# Side-chain replacements in a minibinder against a DUF1214 domain-containing protein

The binding site on this DUF1214 domain-containing protein from Pseudomonadota posed a problem of mixed chemistry. It was built largely from loops, with acidic, basic and neutral polar side chains lying among prolines and small nonpolar patches. A 75-residue helical minibinder had to accommodate all of these on one surface.

Target sequence: MSTATLENDVVLNDPVLNGEAWRNFCAELADIGDMILDPGNPANPIDRAEGYRYLTRLLRLGLEQQIEARDFSFPFFYQLSHTTAKIGADNPDNVYWNARINGSFDYKITVKRGTMAYFSILANAFRYQEDGTNLATGKLIDSDIEWDENGVAELFASCTPQPKNWLRLEPDANMLIVRQSYLDRANEKPGEFQIERIGGPATPEPLNPAALGAGLKETLSFLRGIVGTFIDWSKLFREKPNSFPDIDQSMFQKGGGATDIFYAHAYWNLAPDEAWVIEVTPPECYYWNFQVDNWWMESLDYRFVKCTVNKTTAKLEPDGKLILVLSAQDPGFGNWLDTAGHNEGTVLLRWAGATDNPLPEAKVVKLANIRK

Starting binder sequence: SEKYKKIDDEEAFNLYQRTEQIQLQQFYDLFPDASEEELEAQKQQALSVFIKYMKDNYGLSEEEVRERLRERLSQ

In silico complex, binder last:
Amino acid sequence: MSTATLENDVVLNDPVLNGEAWRNFCAELADIGDMILDPGNPANPIDRAEGYRYLTRLLRLGLEQQIEARDFSFPFFYQLSHTTAKIGADNPDNVYWNARINGSFDYKITVKRGTMAYFSILANAFRYQEDGTNLATGKLIDSDIEWDENGVAELFASCTPQPKNWLRLEPDANMLIVRQSYLDRANEKPGEFQIERIGGPATPEPLNPAALGAGLKETLSFLRGIVGTFIDWSKLFREKPNSFPDIDQSMFQKGGGATDIFYAHAYWNLAPDEAWVIEVTPPECYYWNFQVDNWWMESLDYRFVKCTVNKTTAKLEPDGKLILVLSAQDPGFGNWLDTAGHNEGTVLLRWAGATDNPLPEAKVVKLANIRK
Amino acid sequence: SEKYKKIDDEEAFNLYQRTEQIQLQQFYDLFPDASEEELEAQKQQALSVFIKYMKDNYGLSEEEVRERLRERLSQ
């Protein structure tokens, strides 16, 4: 038996090496496109085109997480939501960086502190069989960290206690998450950070063809899971249009929501000459924000459009009331939020650290009746 | 300052099972074509990881950890 004959049999029977895995990936991507066509989704040109753009965005995120980030000995930070790829009512005030890790390994994280108002890093263990949620095994906030005179720190992620800057891992920890939060985006700059495994191999193993094949399948699962979940959420919110339904917070926590944040989601549908007037008195809390999303639960383009306000940037009435006006044109009062050419979509209000979590009152009115 | 935490037998066993599952899954993510022999070696490495974790955080010796696991596995 020749070496060439054995190698040919391996290629013919390996779905990655014979091209079958790639063809199946492309075919399943085409099938995922049919989720956009589901009759329960908006069919107008803007929302439909955004649906397909949403798939292209999620594909970039999925390929990075499921193929590029698979080697836990050579970790790196990547974003699962940013200005051109967005998941599940992505918070315009937050910058999230993720790194996939093996909880039994030791890591050094070098951080240069920026000027954003909040910085934290946490380690999660995905405890799927118990409650379907991520559990933090360790967390460091800005005040927990010993910074040098240049605003630089080294953090040590390990199952073994460290003398300082210890980010506690349990052996089943599988993700590091850096959160940075703006209070005022115009005047704040993000920090910089790097991660490396301590005591690991100097160079990665060559790419395993079977691992690539698995990564392609996991990318498809990532797309289907995210698209399906948030379509279902938008459909749920639409059951009570132009109002804020009282939805069980445990649903949002399972989707990655923080336990100290109250989430008030809603669906809106407006004619071009209508405005959605939203009123609430903010409770005492350390942070809140409001954002406009499309049907797919992507934030609108906050780089260029007035589609979000927070505790720092919003205007309050003299009596402390918050008035938000979602409309195609500036009403001349309150806090205008631009529909940006959409007739329908979703929104999210977050109260962070509040003991009283009011739902807003909201009404649809003619814009002409309130602009004066 | 250094103080050992406390952990009961059921909690320790559940953590061991999760540790093994995750370590094997993460190894399999890189090597989906791994042999049974390679997977068995990874089970032994996952056990070593767990033993070190129990020592470092709970002050248990390797013998104590192995005895707790053997007792539960024999049930």

All structures and binding effects were predicted computationally, and none was measured. Each design carried one replacement and was compared with its parent, the best design up to that point.

## 1. Q23M

Binder residue Q23, in helix 1, formed hydrogen bonds with target N102 and S104 and with the backbone of P171. With methionine in its place, the predicted interface was worse than that of the parent.

The variant could not be placed reliably on the target, so its contacts were uncertain. Methionine has roughly the reach of glutamine but lacks its amide, and loss of the hydrogen bonds was the likely cause. The starting design remained the parent.

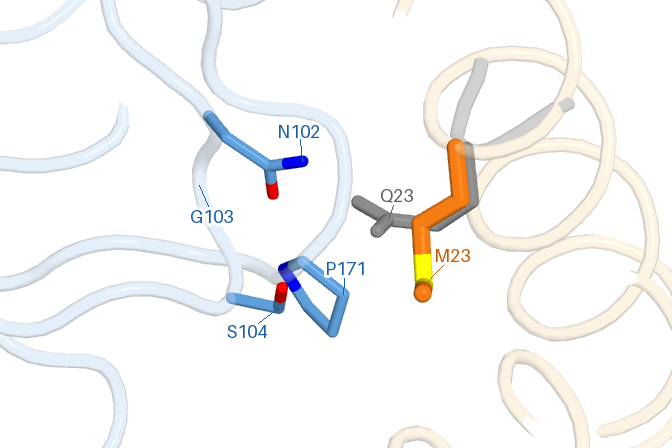
Binder Q23M, overlaid on the parent's pose near target N102, S104 and P171, with the old side chain in gray, the new one in orange and target residues in blue. These views use one predicted model apiece and draw its polar contacts as dashes; the discussion ignores those that don't recur across predictions.

## 2. I22N

The neighbouring binder residue, I22, rested against target D172. Replacing it with asparagine made essentially no difference to predicted complex formation.

N22 lay against D172 as isoleucine had, and its amide found no hydrogen bond partner on the target. This contact apparently did not depend on a branched hydrophobic side chain. The replacement was not carried forward.

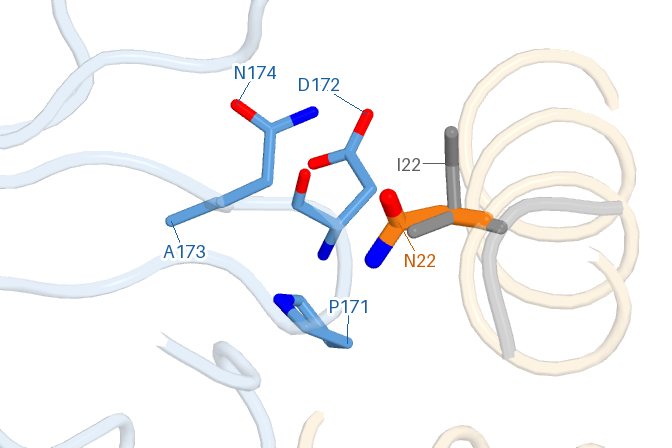
Binder I22N beside target P171, D172, A173 and N174.

## 3. K5E

K5, in a loop near the binder's N terminus, held its positive charge close to that of target R168. Reversing the charge with glutamate was predicted to strengthen binding.

E5 formed a salt bridge with R168. Elsewhere, binder L15 came into contact with target E170, while binder N57 lost its hydrogen bond to R168. The gain probably came from turning an electrostatic repulsion into an attraction. The K5E design became the parent.

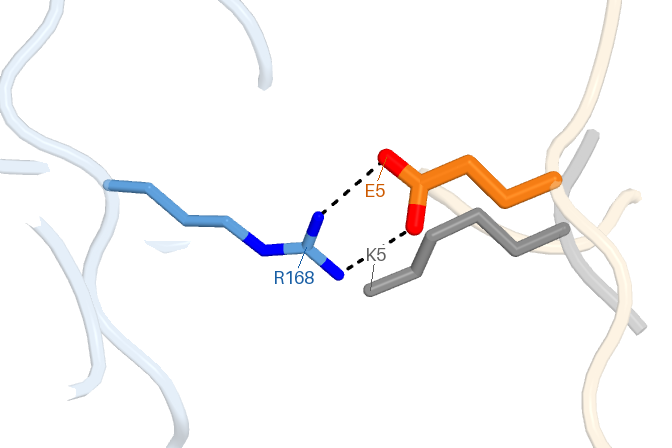
Binder K5E and target R168.

## 4. D29S

Binder D29, late in helix 1, made a salt bridge with target R100 and used its backbone to hydrogen bond with R70. It also sat near the negative charge of target E218. With serine at this position, the modelled interface was better than the parent's.

S29 kept the backbone interaction and added a hydrogen bond to R70, and binder D56 gained packing against target T160. The R100 salt bridge was gone, which suggested that the new bond and relief from E218 repulsion together outweighed it. Where opposite target charges flank one position, a neutral polar group can suit it better than a charged one. D29S was carried forward.

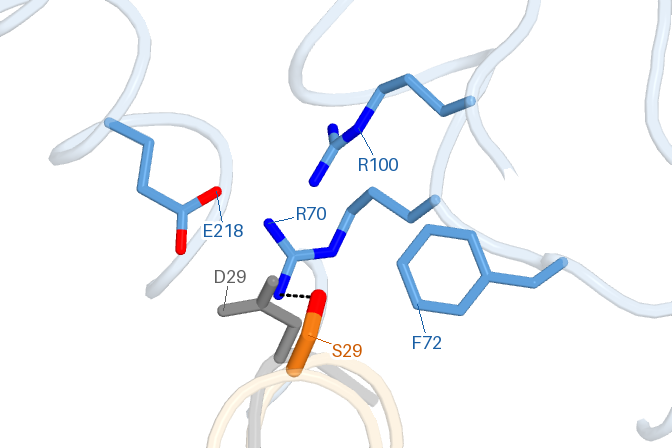
Binder D29S among target R70, F72, R100 and E218.

## 5. I22Y

Binder I22, still in contact with target D172, was replaced with the much larger tyrosine. The computed effect on complex formation was negligible.

Y22 touched D172 and extended to target N174. However, binder L15 and R18 lost their packing against target E170 and D172, respectively, and binder S29 lost a hydrogen bond to target R70. The added surface of the ring may have been offset by these losses. The parent was retained.

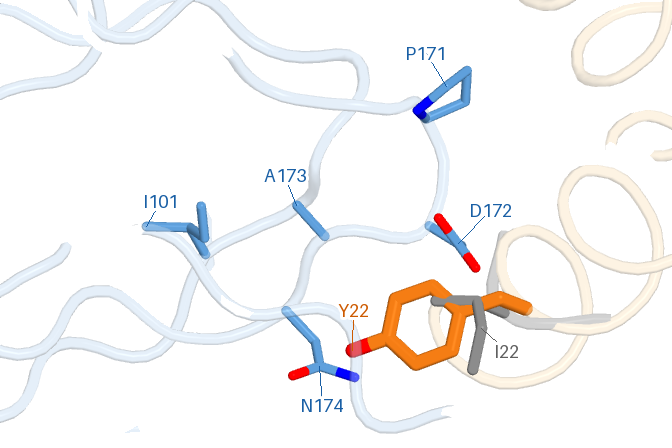
Binder I22Y with target I101, P171, D172 and N174.

## 6. R18I

Binder R18, in helix 1, formed salt bridges with target E170 and D172. It also lay against D172 and R127, close to the latter's positive charge. Its replacement with isoleucine weakened predicted binding.

I18 preserved the packing against R127 and D172 but could not pair with the acidic side chains, and binder L15 lost contact with target E170. In contrast to position 29, the salt bridges here appeared to be worth more than the removal of a nearby like charge. R18 was kept.

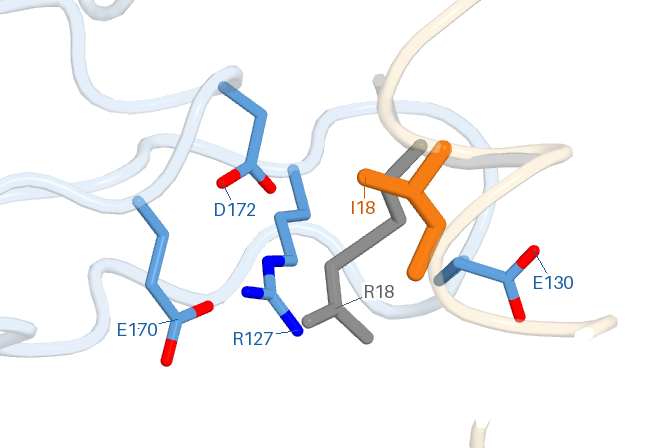
Binder R18I among target R127, E130, E170 and D172.

## 7. D56V

In helix 2, binder D56 both hydrogen bonded with target T160 and packed against it. Valine at this position gave a poorer predicted interface than the parent had.

V56 still touched T160, but its nonpolar side chain could not hydrogen bond. Binder K52, one helical turn away, also lost its hydrogen bond to T160. The aspartate may therefore have helped to position the lysine, and packing alone did not seem to compensate. The replacement was dropped.

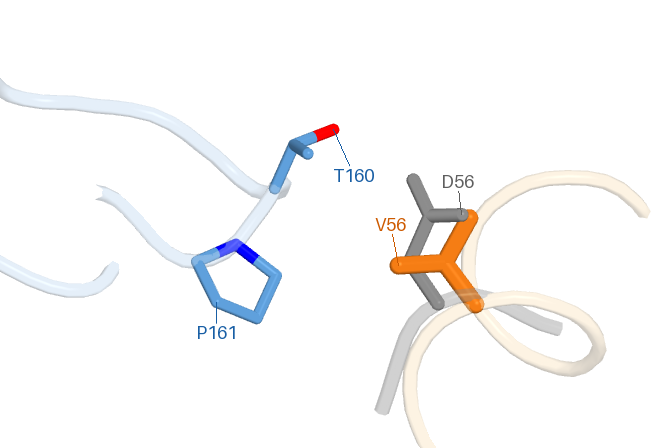
Binder D56V beside target T160 and P161.

## 8. Q25H

Binder Q25, in helix 1, made a hydrogen bond to target E130 in the parent. Exchanging it for histidine brought neither a clear gain nor a clear loss in predicted complex formation.

H25 had no persistent contact with the target. A hydrogen bond from binder S29 to target R70 also disappeared, as did packing of binder L30 against target D71. The contacts did not explain why these losses were tolerated, although the result suggested that the E130 bond contributed little. The parent was unchanged.

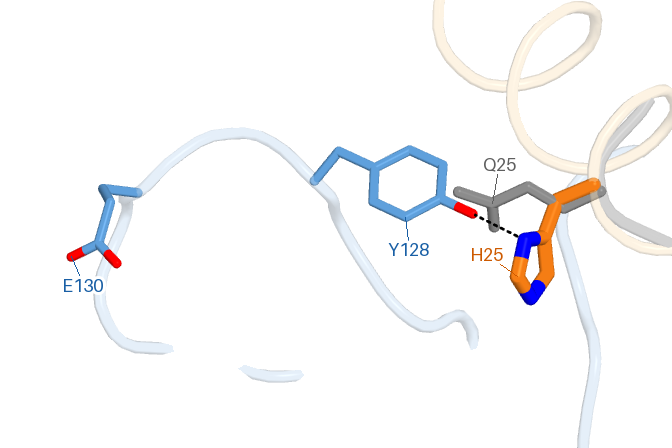
Binder Q25H near target Y128 and E130.

## 9. Q23M

Q23M was made again, this time in a parent carrying K5E and D29S. Binder Q23 still hydrogen bonded with target N102, S104 and the P171 backbone. The replacement was predicted to weaken binding greatly.

M23 only grazed S104 and made none of the glutamine's hydrogen bonds, while binder D56 lost its packing against target T160. The agreement with design 1 suggested that the amide anchored the binder between two target loops, a role that improvements elsewhere had not made dispensable. Q23 was retained.

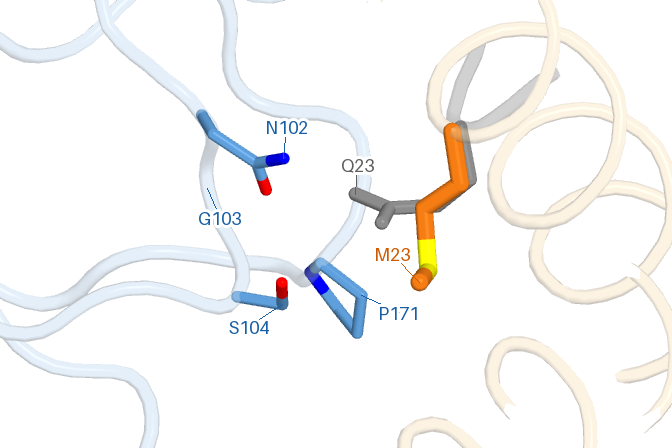
Binder Q23M with target N102, G103, S104 and P171.

## 10. Q23L

The same binder glutamine, with its hydrogen bonds to target N102, S104 and P171, was next replaced with leucine, a shorter and branched side chain. The computed interface was worse than that of the parent.

L23 packed against S104 without hydrogen bonding. Contacts of binder L15 with target E170 and of binder D33 with target A210 were also lost. Closer packing may explain why leucine cost less than methionine in the same parent, but neither nonpolar residue appeared able to stand in for the amide. Q23L was not adopted.

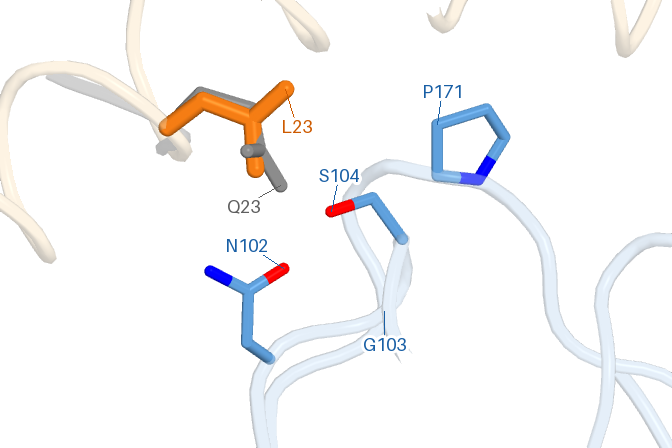
Binder Q23L with target N102, G103, S104 and P171.

## 11. F31Y

Binder F31, in the loop after helix 1, made only marginal contact with target N208. Replacement with tyrosine, which adds a hydroxyl to the ring, produced a predicted gain in complex formation.

Y31 formed a hydrogen bond with target E205, although binder L15 no longer touched target E170. The hydroxyl probably allowed a poorly engaged ring to reach a carboxylate, which is a good hydrogen bond acceptor. This design became the parent.

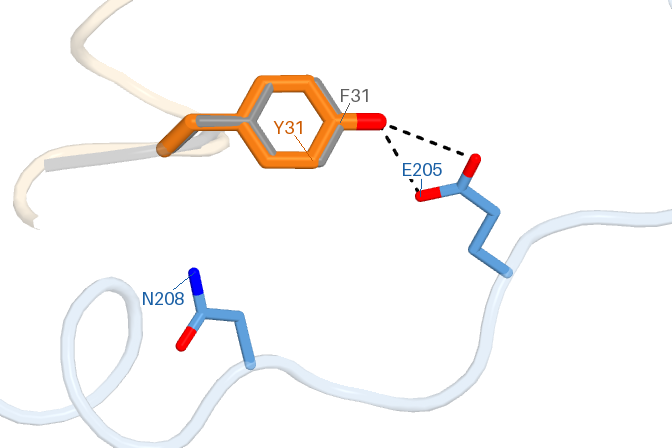
Binder F31Y near target E205 and N208.

## 12. D56N

Binder D56, which packed against target T160 and hydrogen bonded with it, was replaced with asparagine, a neutral residue of nearly the same shape. This weakened binding in the prediction.

N56 kept a hydrogen bond to T160 but not the packing, and binder L15 regained contact with target E170. As with valine, binder K52 lost its hydrogen bond to T160. Both neutral replacements thus pointed to a role for the negative charge, plausibly in holding K52 toward the target. D56 stayed in place.

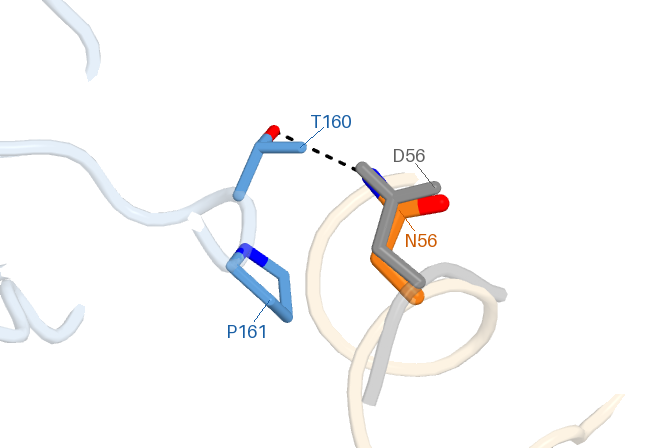
Binder D56N beside target T160 and P161.

## 13. I22A

Binder I22, lying against target D172, was shortened to alanine. The predicted interface was better than the parent's.

A22 maintained the D172 contact, and binder Y28 gained packing against target A214. Since asparagine and tyrosine had made little difference in earlier parents, small size may have mattered more than polarity, perhaps by letting helix 1 settle against the target. The local contact alone did not account for the gain. I22A was carried forward.

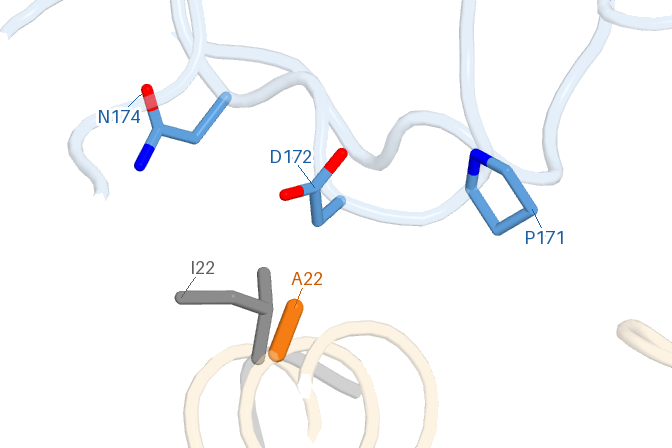
Binder I22A beside target P171, D172 and N174.

## The resulting design

The best design overall was design 13, which combined K5E, I22A, D29S and F31Y. Its predicted binding was far better than that of the starting design, and its interface was modelled with confidence.

Final binder sequence: SEKYEKIDDEEAFNLYQRTEQAQLQQFYSLYPDASEEELEAQKQQALSVFIKYMKDNYGLSEEEVRERLRERLSQ

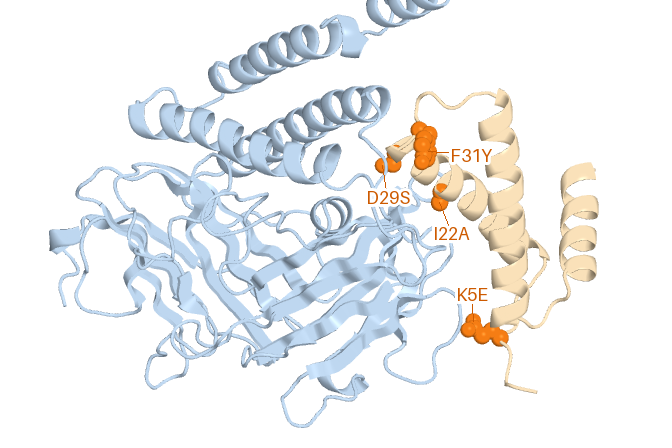
The whole final complex, with the target in pale blue, the binder in pale orange and the side chains changed by K5E, I22A, D29S and F31Y as orange spheres.

## What the predictions favored

The predictions favored a binder anchored by specific polar groups. These were a glutamine amide at position 23 for target N102, S104 and the P171 backbone, an arginine at 18 for target E170 and D172, and an aspartate at 56 that engaged target T160 alongside binder K52. They also favored an acidic residue at 5 opposite target R168, a small neutral polar residue at 29 beside target R70, a tyrosine at 31 within reach of target E205, and an alanine at 22 against target D172.

Other modelled contacts were not tested by replacement. Binder T19, V49 and Y53 packed around target P171, binder Q26 lay against target F72 and N102, and binder P32 covered target A210, A211 and A214.

The changes to avoid, according to the predictions, were nonpolar side chains at binder positions 18 and 23 and removal of the negative charge at 56. Lysine at 5 and aspartate at 29, each near a like charge on the target, were also disfavored, while extra bulk at 22 and histidine at 25 offered no predicted benefit.